Biochemist: The target is a zinc-binding dehydrogenase from Amycolatopsis acidicola: MRAGQKVGIIGLGGLGQMGTRIAVLQGASVFVAEKKEQIWPLAKELGADGVAGDIAAFAGEQLDVIIDFAGFGTTTAAAIETVRDFGTVVQVGMGRLSAELPTGTLVFKQVTLVGSRSGTVGNIAAVYDLFATGDLTAKISPITFEEIPDALERLRKGDVDGRFVAVYP

The starting nanobody, numbered sequentially like the target, is: QVQLVESGGGLVQPGRSLRLSCAASGYTFSILWAAWYRQAPGKQRELVASIFFDGLTIYADSVKGRFTISRDNGKNTVYLQMNSLKPEDTAVYYCNVNGSDYWGQGTQVTVSS

Predicted structure:
């Protein structure tokens, strides 16, 4: 599901820029949170529908997915508070390696929180795969992103389909 | 593993030009996004220019019209052509490709008046 999807992006580093541009080109409404106001015009040049200093500014938008490329823990917690009920938060950034999370909110809103590995040449392929699969909540898993290493084209064909599904349906 | 090597920096007078290169190796993916960043002493690293898979190029206001980012298809190399250099352009320049967590050593550009 791409067209009509509302996507929040936290952070406009390299992955955030790619994620924003890909989401826009696939027809999503895109809302960007970036603390550095100096680079807010970049969000508009990429085609974002809104930019603010904190993702919480977009609480009224009913964001379907928030992708946190910053990963400072506070950004992760803010994403859980902000995403719509039954929405998905994708954690990509690792600015902090651990964080306190609003677990009550997670439960009440039935938020899906999923990790995505970063730090490899496969990072852009992983971001692209997130948007190309269509159903982010049903198909995103940490194992899926770990399965996009340098030999990924051969591994992503159905030849290893049972291994991905064996972790979760 | 991705390796990034920046080169082409140096000491130049204001108004002169430099061409920076970024050689990327150790990976099997095409360059879908690349950017140049710079960091002056005592300042935060800032985005200078980026180039996207669909041909979009974006520049910081301070370098628009003077700098041009480009890439060579198939050579895994990114360039920054820097014209009309100013003392304010003095910094260490870094490239990044495909959002890699790995950063090279950078290349020093010094514009001395």
């Amino acid at each position: 599901m791409r067209a009509g999807q509302k996507v929040g992006i936290i952070g406009l580093g390299g992955l955030g820029q790619m994620g924003t541009r890909i989401a826009v080109l696939q027809g999503a409404s895109v809302f960007v949170a970036e603390k550095k106001e100096q680079i807010w015009p970049l969000a508009k040049e990429l085609g974002a529908d809104g930019v603010a200093g904190d993702i919480a500014a977009f609480a009224g938008e009913q964001l379907d997915v928030i992708i946190d490329f910053a990963g400072f823990g506070t950004t992760t917690a803010a994403a859980i508070e902000t995403v719509r009920d039954f929405g998905t938060v994708v954690q990509v950034g690792m600015g902090r390696l651990s964080a306190e999370l609003p677990t009550g909110t997670l439960v009440f809103k039935q938020v899906t929180l999923v990790g995505s590995r970063s730090g490899t040449v496969g990072n852009i392929a992983a971001v692209y795969d997130l948007f190309a699969t269509g159903d982010l909540t049903a198909k995103i898993s940490p194992i899926t992103f770990e399965e996009i290493p340098d030999a990924l084209e051969r591994l992503r064909k159905g030849d290893v389909d049972g291994r991905f599904v064996a972790v979760y349906p | 593993q991705v390796q990034l090597v920046e080169s082409g920096g140096g000491l130049v007078q204001p108004g002169r030009s430099l061409r920076l290169s970024c050689a990327a190796s150790g990976y099997t993916f095409s360059i879908l996004w690349a950017a140049w960043y710079r960091q002056a002493p005592g300042k935060q690293r800032e985005l200078v220019a980026s180039i996207f898979f669909d041909g979009l190029t974006i520049y910081a206001d301070s370098v628009k019209g003077r700098f041009t980012i480009s890439r060579d298809n198939g050579k895994n190399t990114v360039y920054l052509q820097m014209n009309s250099l100013k003392p304010e352009d003095t910094a260490v320049y870094y490239c990044n490709v495909n959002g890699s967590d790995y950063w090279g050593q950078g290349t020093q550009v010094t514009v001395s008046s």

All structures and binding effects here are inferred by computation, not observed.

The first step swaps the binder's D54, a CDR2 residue salt-bridged to target R21. How does D54S compare with the starting design, our reference?

Structural biologist: Predicted affinity falls sharply, and no reliable pose emerges. Serine cannot balance the arginine's charge, so the salt bridge probably matters.

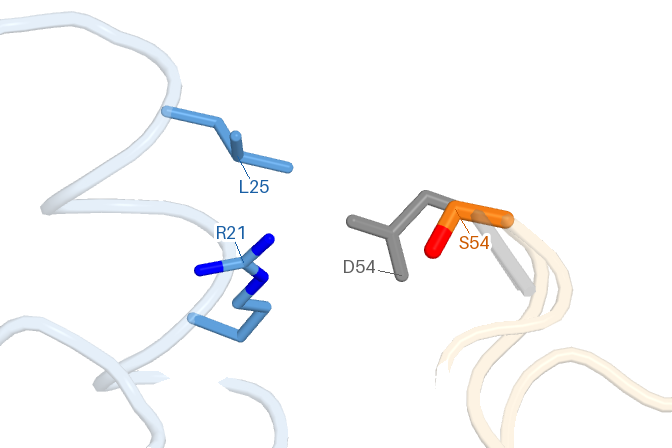
D54S near target R21 and L25, with the old side chain gray, the new one orange and target residues blue. In every panel, a dashed line is a polar contact in that particular model; the text follows the consensus of the predictions, so the two can differ.

Biochemist: And D54W, putting a large ring in place of that bridge?

Structural biologist: It also underperforms badly in silico, with no trustworthy placement. Bulk apparently cannot replace charge.

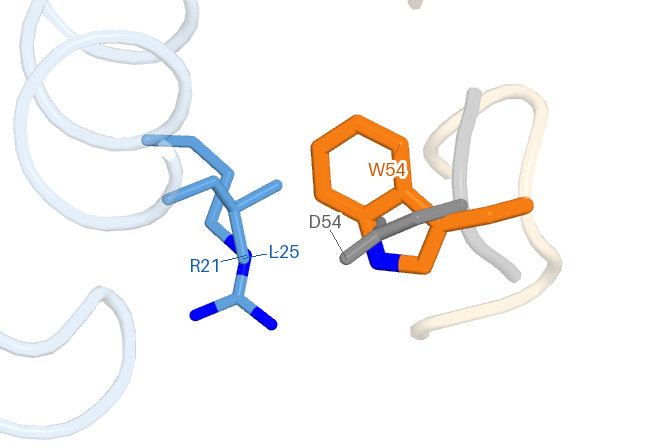
D54W overlaid on the reference pose, near target R21 and L25.

Biochemist: In CDR1, F29 rests against target G122 and L32 against target I124. What about F29G with L32I?

Structural biologist: Predicted affinity holds level, so the reference stays. G29 grazes target F145, while I32 keeps I124 and adds I148, P149 and L152. The binder's S30 also meets target P149. These contacts may offset the lost ring.

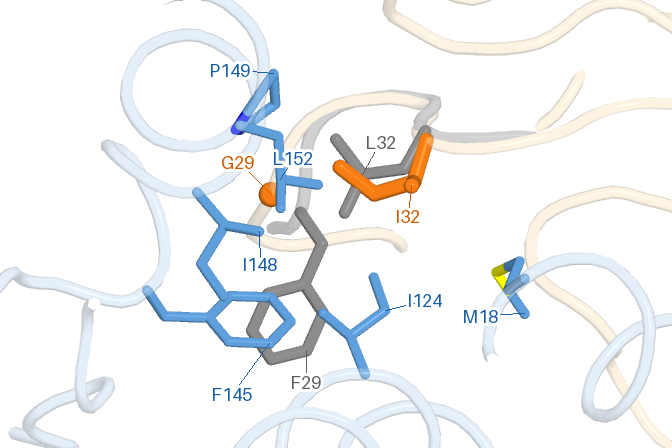
F29G and L32I near target I124, F145, I148, P149 and L152.

Biochemist: Next, L32I comes with G99D in CDR3, where the glycine hydrogen-bonds to target N123 through the backbone.

Structural biologist: The pair underperforms in silico. The pose is uncertain, so contacts cannot say which swap is responsible.

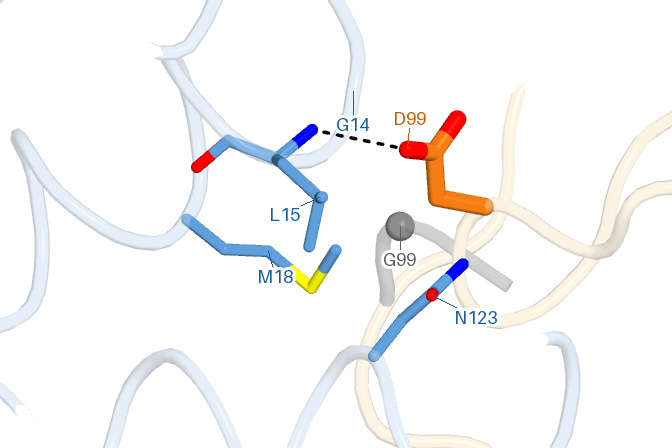
G99D near target G14, L15, M18 and N123.

Biochemist: What does L32I do alone, replacing the leucine on target I124?

Structural biologist: Predicted affinity is essentially unchanged. I32 lies against target M18 and P149 instead, seemingly an even trade. That suggests the previous loss involved G99D, alone or in combination.

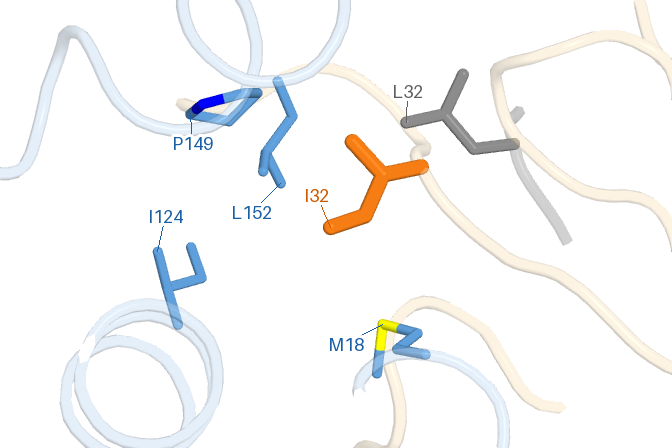
L32I among target M18, I124, P149 and L152.

Biochemist: How about F29W with S50D? F29 contacts target G122, and S50 in CDR2 just brushes target Q17.

Structural biologist: Predicted affinity falls, and the binder has no dependable pose. The larger ring may crowd the surface, or the new charge may be poorly accommodated.

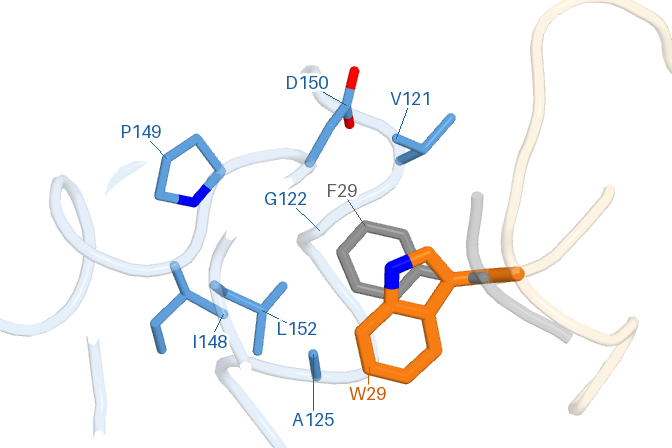
F29W overlaid on the reference pose, near target V121, G122 and P149.

Biochemist: D54P with G99S changes both the bridge to target R21 and the glycine bonded to target N123. The result?

Structural biologist: A steep fall in predicted affinity, without a credible pose. Losing the aspartate could be enough, though proline also constrains the backbone and G99S may contribute.

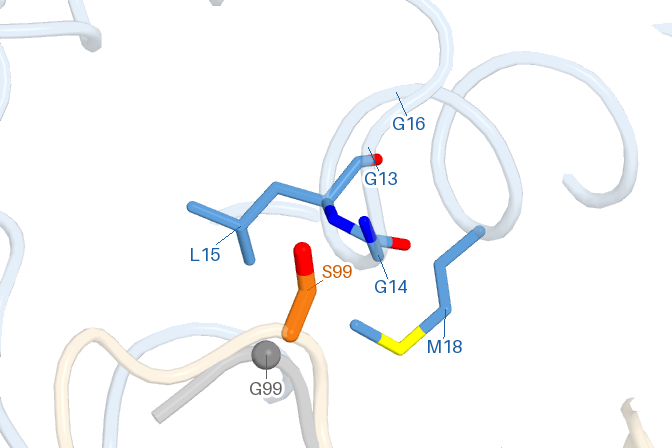
G99S overlaid on the reference pose, near target G14, L15 and M18.

Biochemist: The binder's L56 leans on target R21, beside the D54 bridge. What happens with D54Y and L56R?

Structural biologist: They heavily underperform in silico, and the placement is unresolved. Removing a negative charge and adding a positive one near R21 plausibly turns attraction into repulsion.

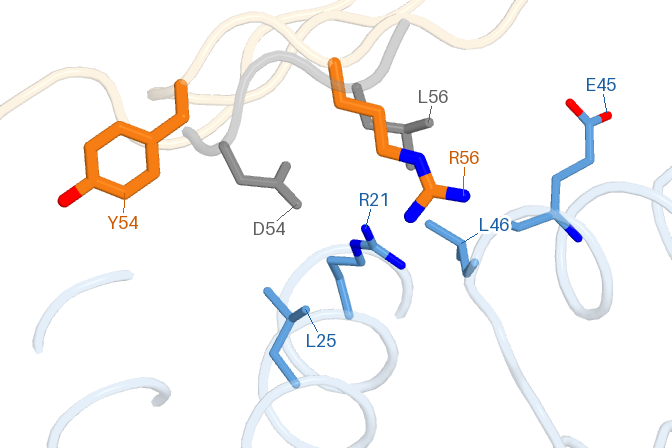
D54Y and L56R overlaid on the reference pose, near target R21, L25, E45 and L46.

Biochemist: Then F52L with Y59F, both in CDR2? F52 contacts target Q17, R21 and L46, while Y59 has no consistent partner.

Structural biologist: Predicted affinity rises, making this the new reference. L52 keeps the same partners, and F59 still has none. The pose shifts, with D54 nestling against target R21 and the binder's N98 leaving target I124. The smaller leucine may let the loop settle better, but neither swap is tested alone.

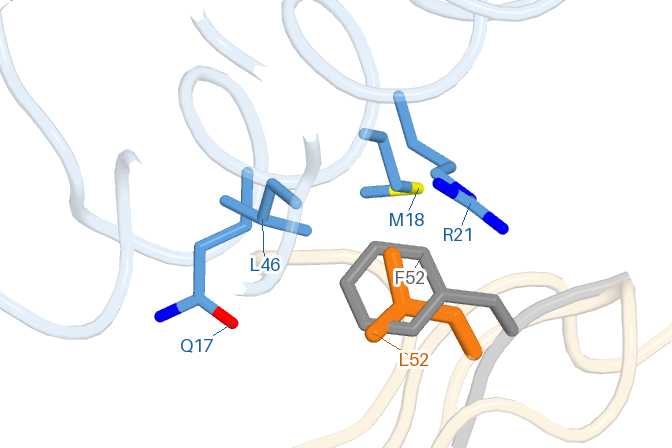
F52L among target Q17, M18, R21 and L46.

Biochemist: L56 now touches target R21 and L46, and S100 in CDR3 makes no lasting contact. What of L56Y with S100N?

Structural biologist: Predicted affinity drops a long way. Y56 keeps both partners and reaches target E45, hydrogen-bonding to its backbone, while N100 skims target T120. But the binder moves, and D54 loses its snug fit against R21. The larger ring may be disturbing that pairing.

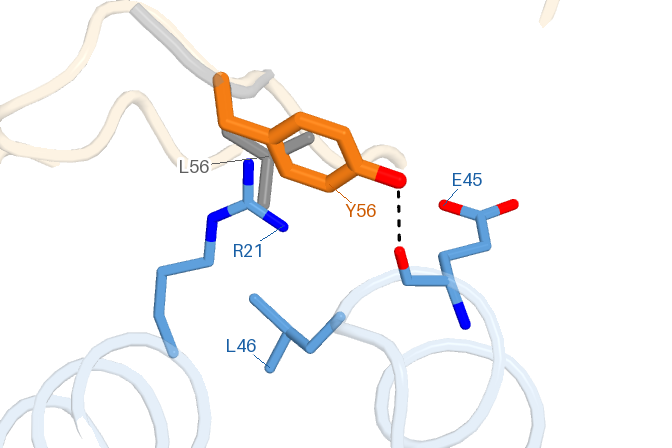
L56Y beside target R21, E45 and L46.

Biochemist: Suppose D54E comes with L56K. D54 bridges to target R21 and touches L25, and L56 sits on target R21 and L46.

Structural biologist: That underperforms by a wide margin in silico. In a shifted pose, E54 keeps the bridge but loses L25. K56 gives up L46 and bonds to the backbone of target E45, yet brings its positive charge close to R21. Repulsion is a likely cause, and glutamate's extra length may contribute.

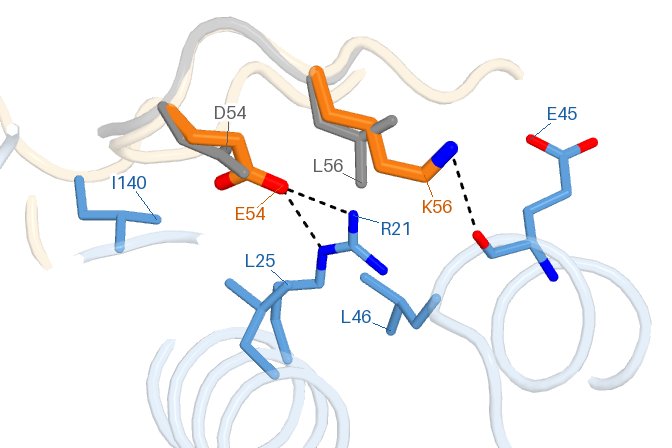
D54E and L56K near target R21, L25, E45 and L46.

Biochemist: S30 in CDR1 has no regular contact with the target. What does S30R do?

Structural biologist: Predicted affinity hardly moves, so the reference is kept. R30 reaches target I148, and as the pose adjusts, G99 regains its backbone bond to target N123. These additions seem to be worth little.

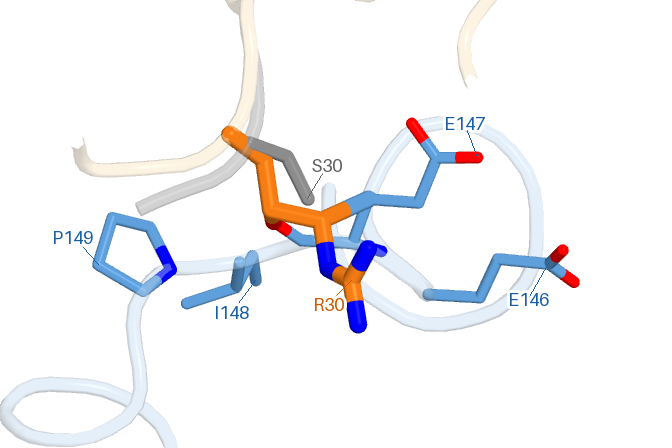
S30R near target E146, E147, I148 and P149.

Biochemist: W33 in CDR1 covers target G14, Q17 and M18, and hydrogen-bonds to Q17. How does W33Y fare?

Structural biologist: It matches the reference in silico without replacing it. Y33 keeps those contacts and the hydrogen bond, although D54 sits less snugly on target R21 as the pose shifts. Either aromatic with a polar group appears to serve.

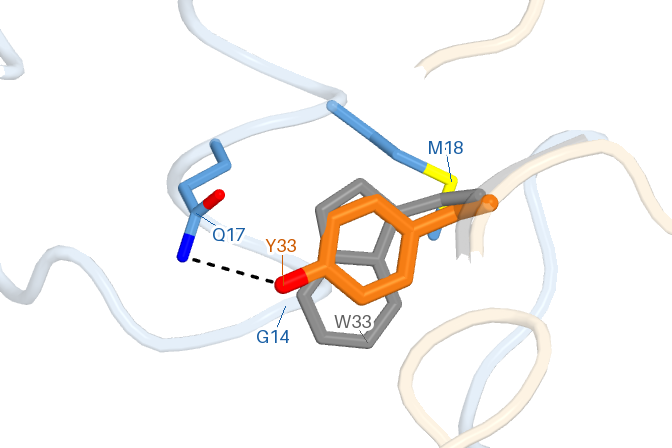
W33Y against target G14, Q17 and M18.

Biochemist: And L56R by itself, replacing the leucine on target R21 and L46?

Structural biologist: Predicted affinity plunges, and no convincing pose remains. With D54 intact, the loss traces to position 56. Arginine probably repels R21 and, like lysine and tyrosine, may fit poorly where a compact hydrophobic side chain sat.

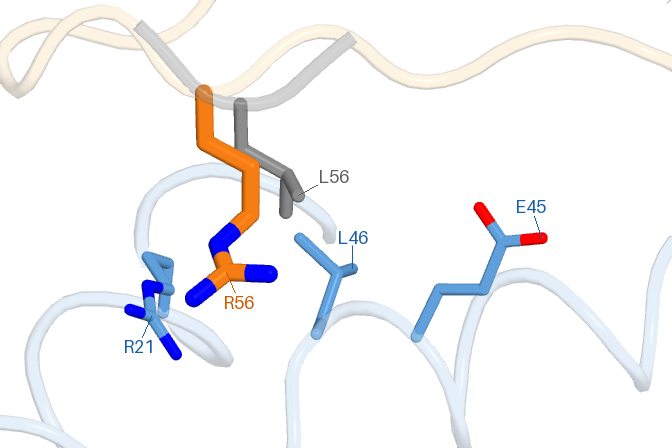
L56R near target R21, E45 and L46.

Biochemist: What about F29G with G99D? In the current reference, F29 touches target V121, and G99 only grazes target G14 and M18.

Structural biologist: The pair outperforms in silico and becomes the reference. The pose shifts, G29 has no stable contact, and D99 settles against target G14 and L15, hydrogen-bonding to the backbone of both. Backbone amides near a helix's start often suit a carboxylate. G99D was part of a losing pair earlier, so context seems to matter: losing the F29 ring, or the changes in CDR2, may let it fit.

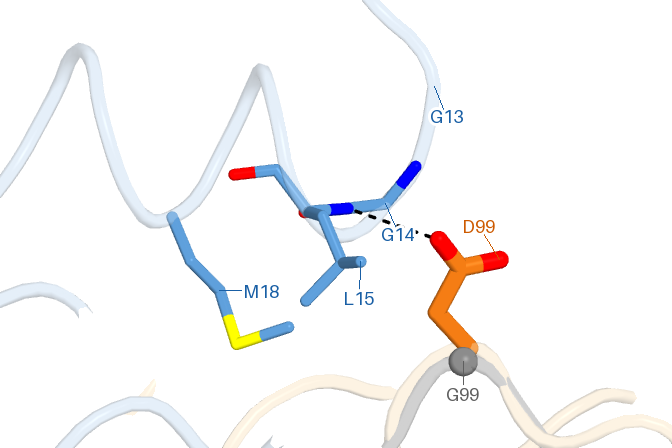
G99D beside target G13, G14, L15 and M18.

Biochemist: I58 in CDR2 lies against target L42, E45 and L46. What comes of I58L?

Structural biologist: Predicted affinity rises, and the swap is carried forward. L58 keeps those partners and adds target Q17 as the binder repositions. Leucine branches farther from the backbone, which may fill this patch better.

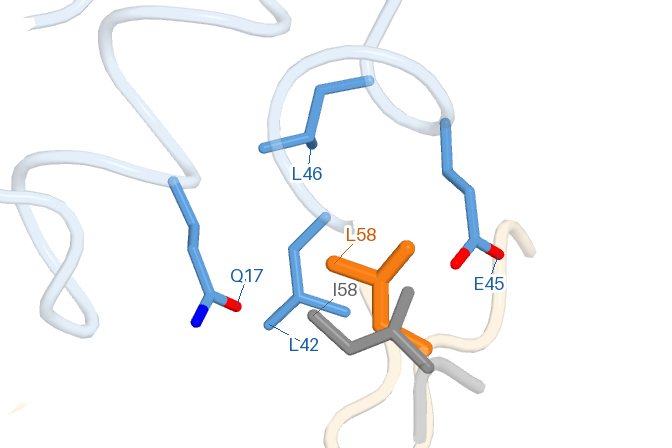
I58L among target Q17, L42, E45 and L46.

Biochemist: Now L32M with D101S. L32 lightly touches target M18 and I124, and D101 in CDR3 brushes target T120.

Structural biologist: Predicted affinity stays about the same, and so neither is kept. M32 meets target V121, and S101 has no settled partner. With the pose shifted, D54 gains target L25 while L58 loses target Q17, changes that may cancel.

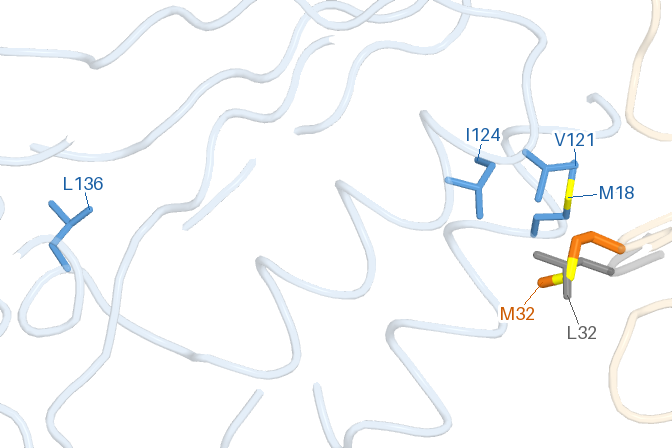
L32M near target M18, V121, I124 and L136.

Biochemist: Which design comes out best overall?

Structural biologist: The one carrying F29G, F52L, I58L, Y59F and G99D. It far outperforms the start in silico, with a confidently modelled interface: QVQLVESGGGLVQPGRSLRLSCAASGYTGSILWAAWYRQAPGKQRELVASILFDGLTLFADSVKGRFTISRDNGKNTVYLQMNSLKPEDTAVYYCNVNDSDYWGQGTQVTVSS

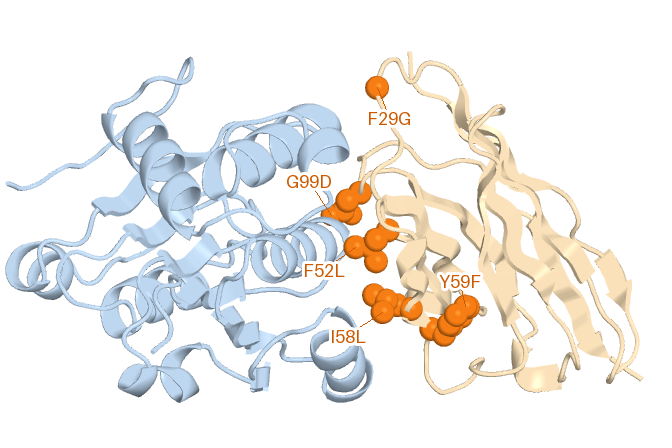
The final complex, with the target pale blue, the binder pale orange and side chains that differ from the start as orange spheres.

Biochemist: So what does this target want from a binder?

Structural biologist: The predictions favor a CDR2 built around target R21, with aspartate at binder position 54 forming the salt bridge. They favor leucines at 52, 56 and 58 over the helical surface of target Q17, R21, L42, E45 and L46, though leucine 52 arrives only alongside Y59F. The binder's F53, never varied, covers target R21, I22, L25 and L136.

Binder position 33 suits tryptophan or tyrosine, covering target G14 and M18 and hydrogen-bonding to Q17. Aspartate at 99, paired with glycine at 29, reaches the backbone of target L15. In the final model, the binder's S50 also bonds to target Q17, its framework K64 forms a salt bridge with target E45, and its N98 and S100 rest on target I124 and T120. Binder positions 30 and 32 appear tolerant.

The predictions argue against replacing D54, against positive charge at 56 and, less certainly, against a large ring there. Extra contacts elsewhere do not appear to make up for disturbing the fit around target R21.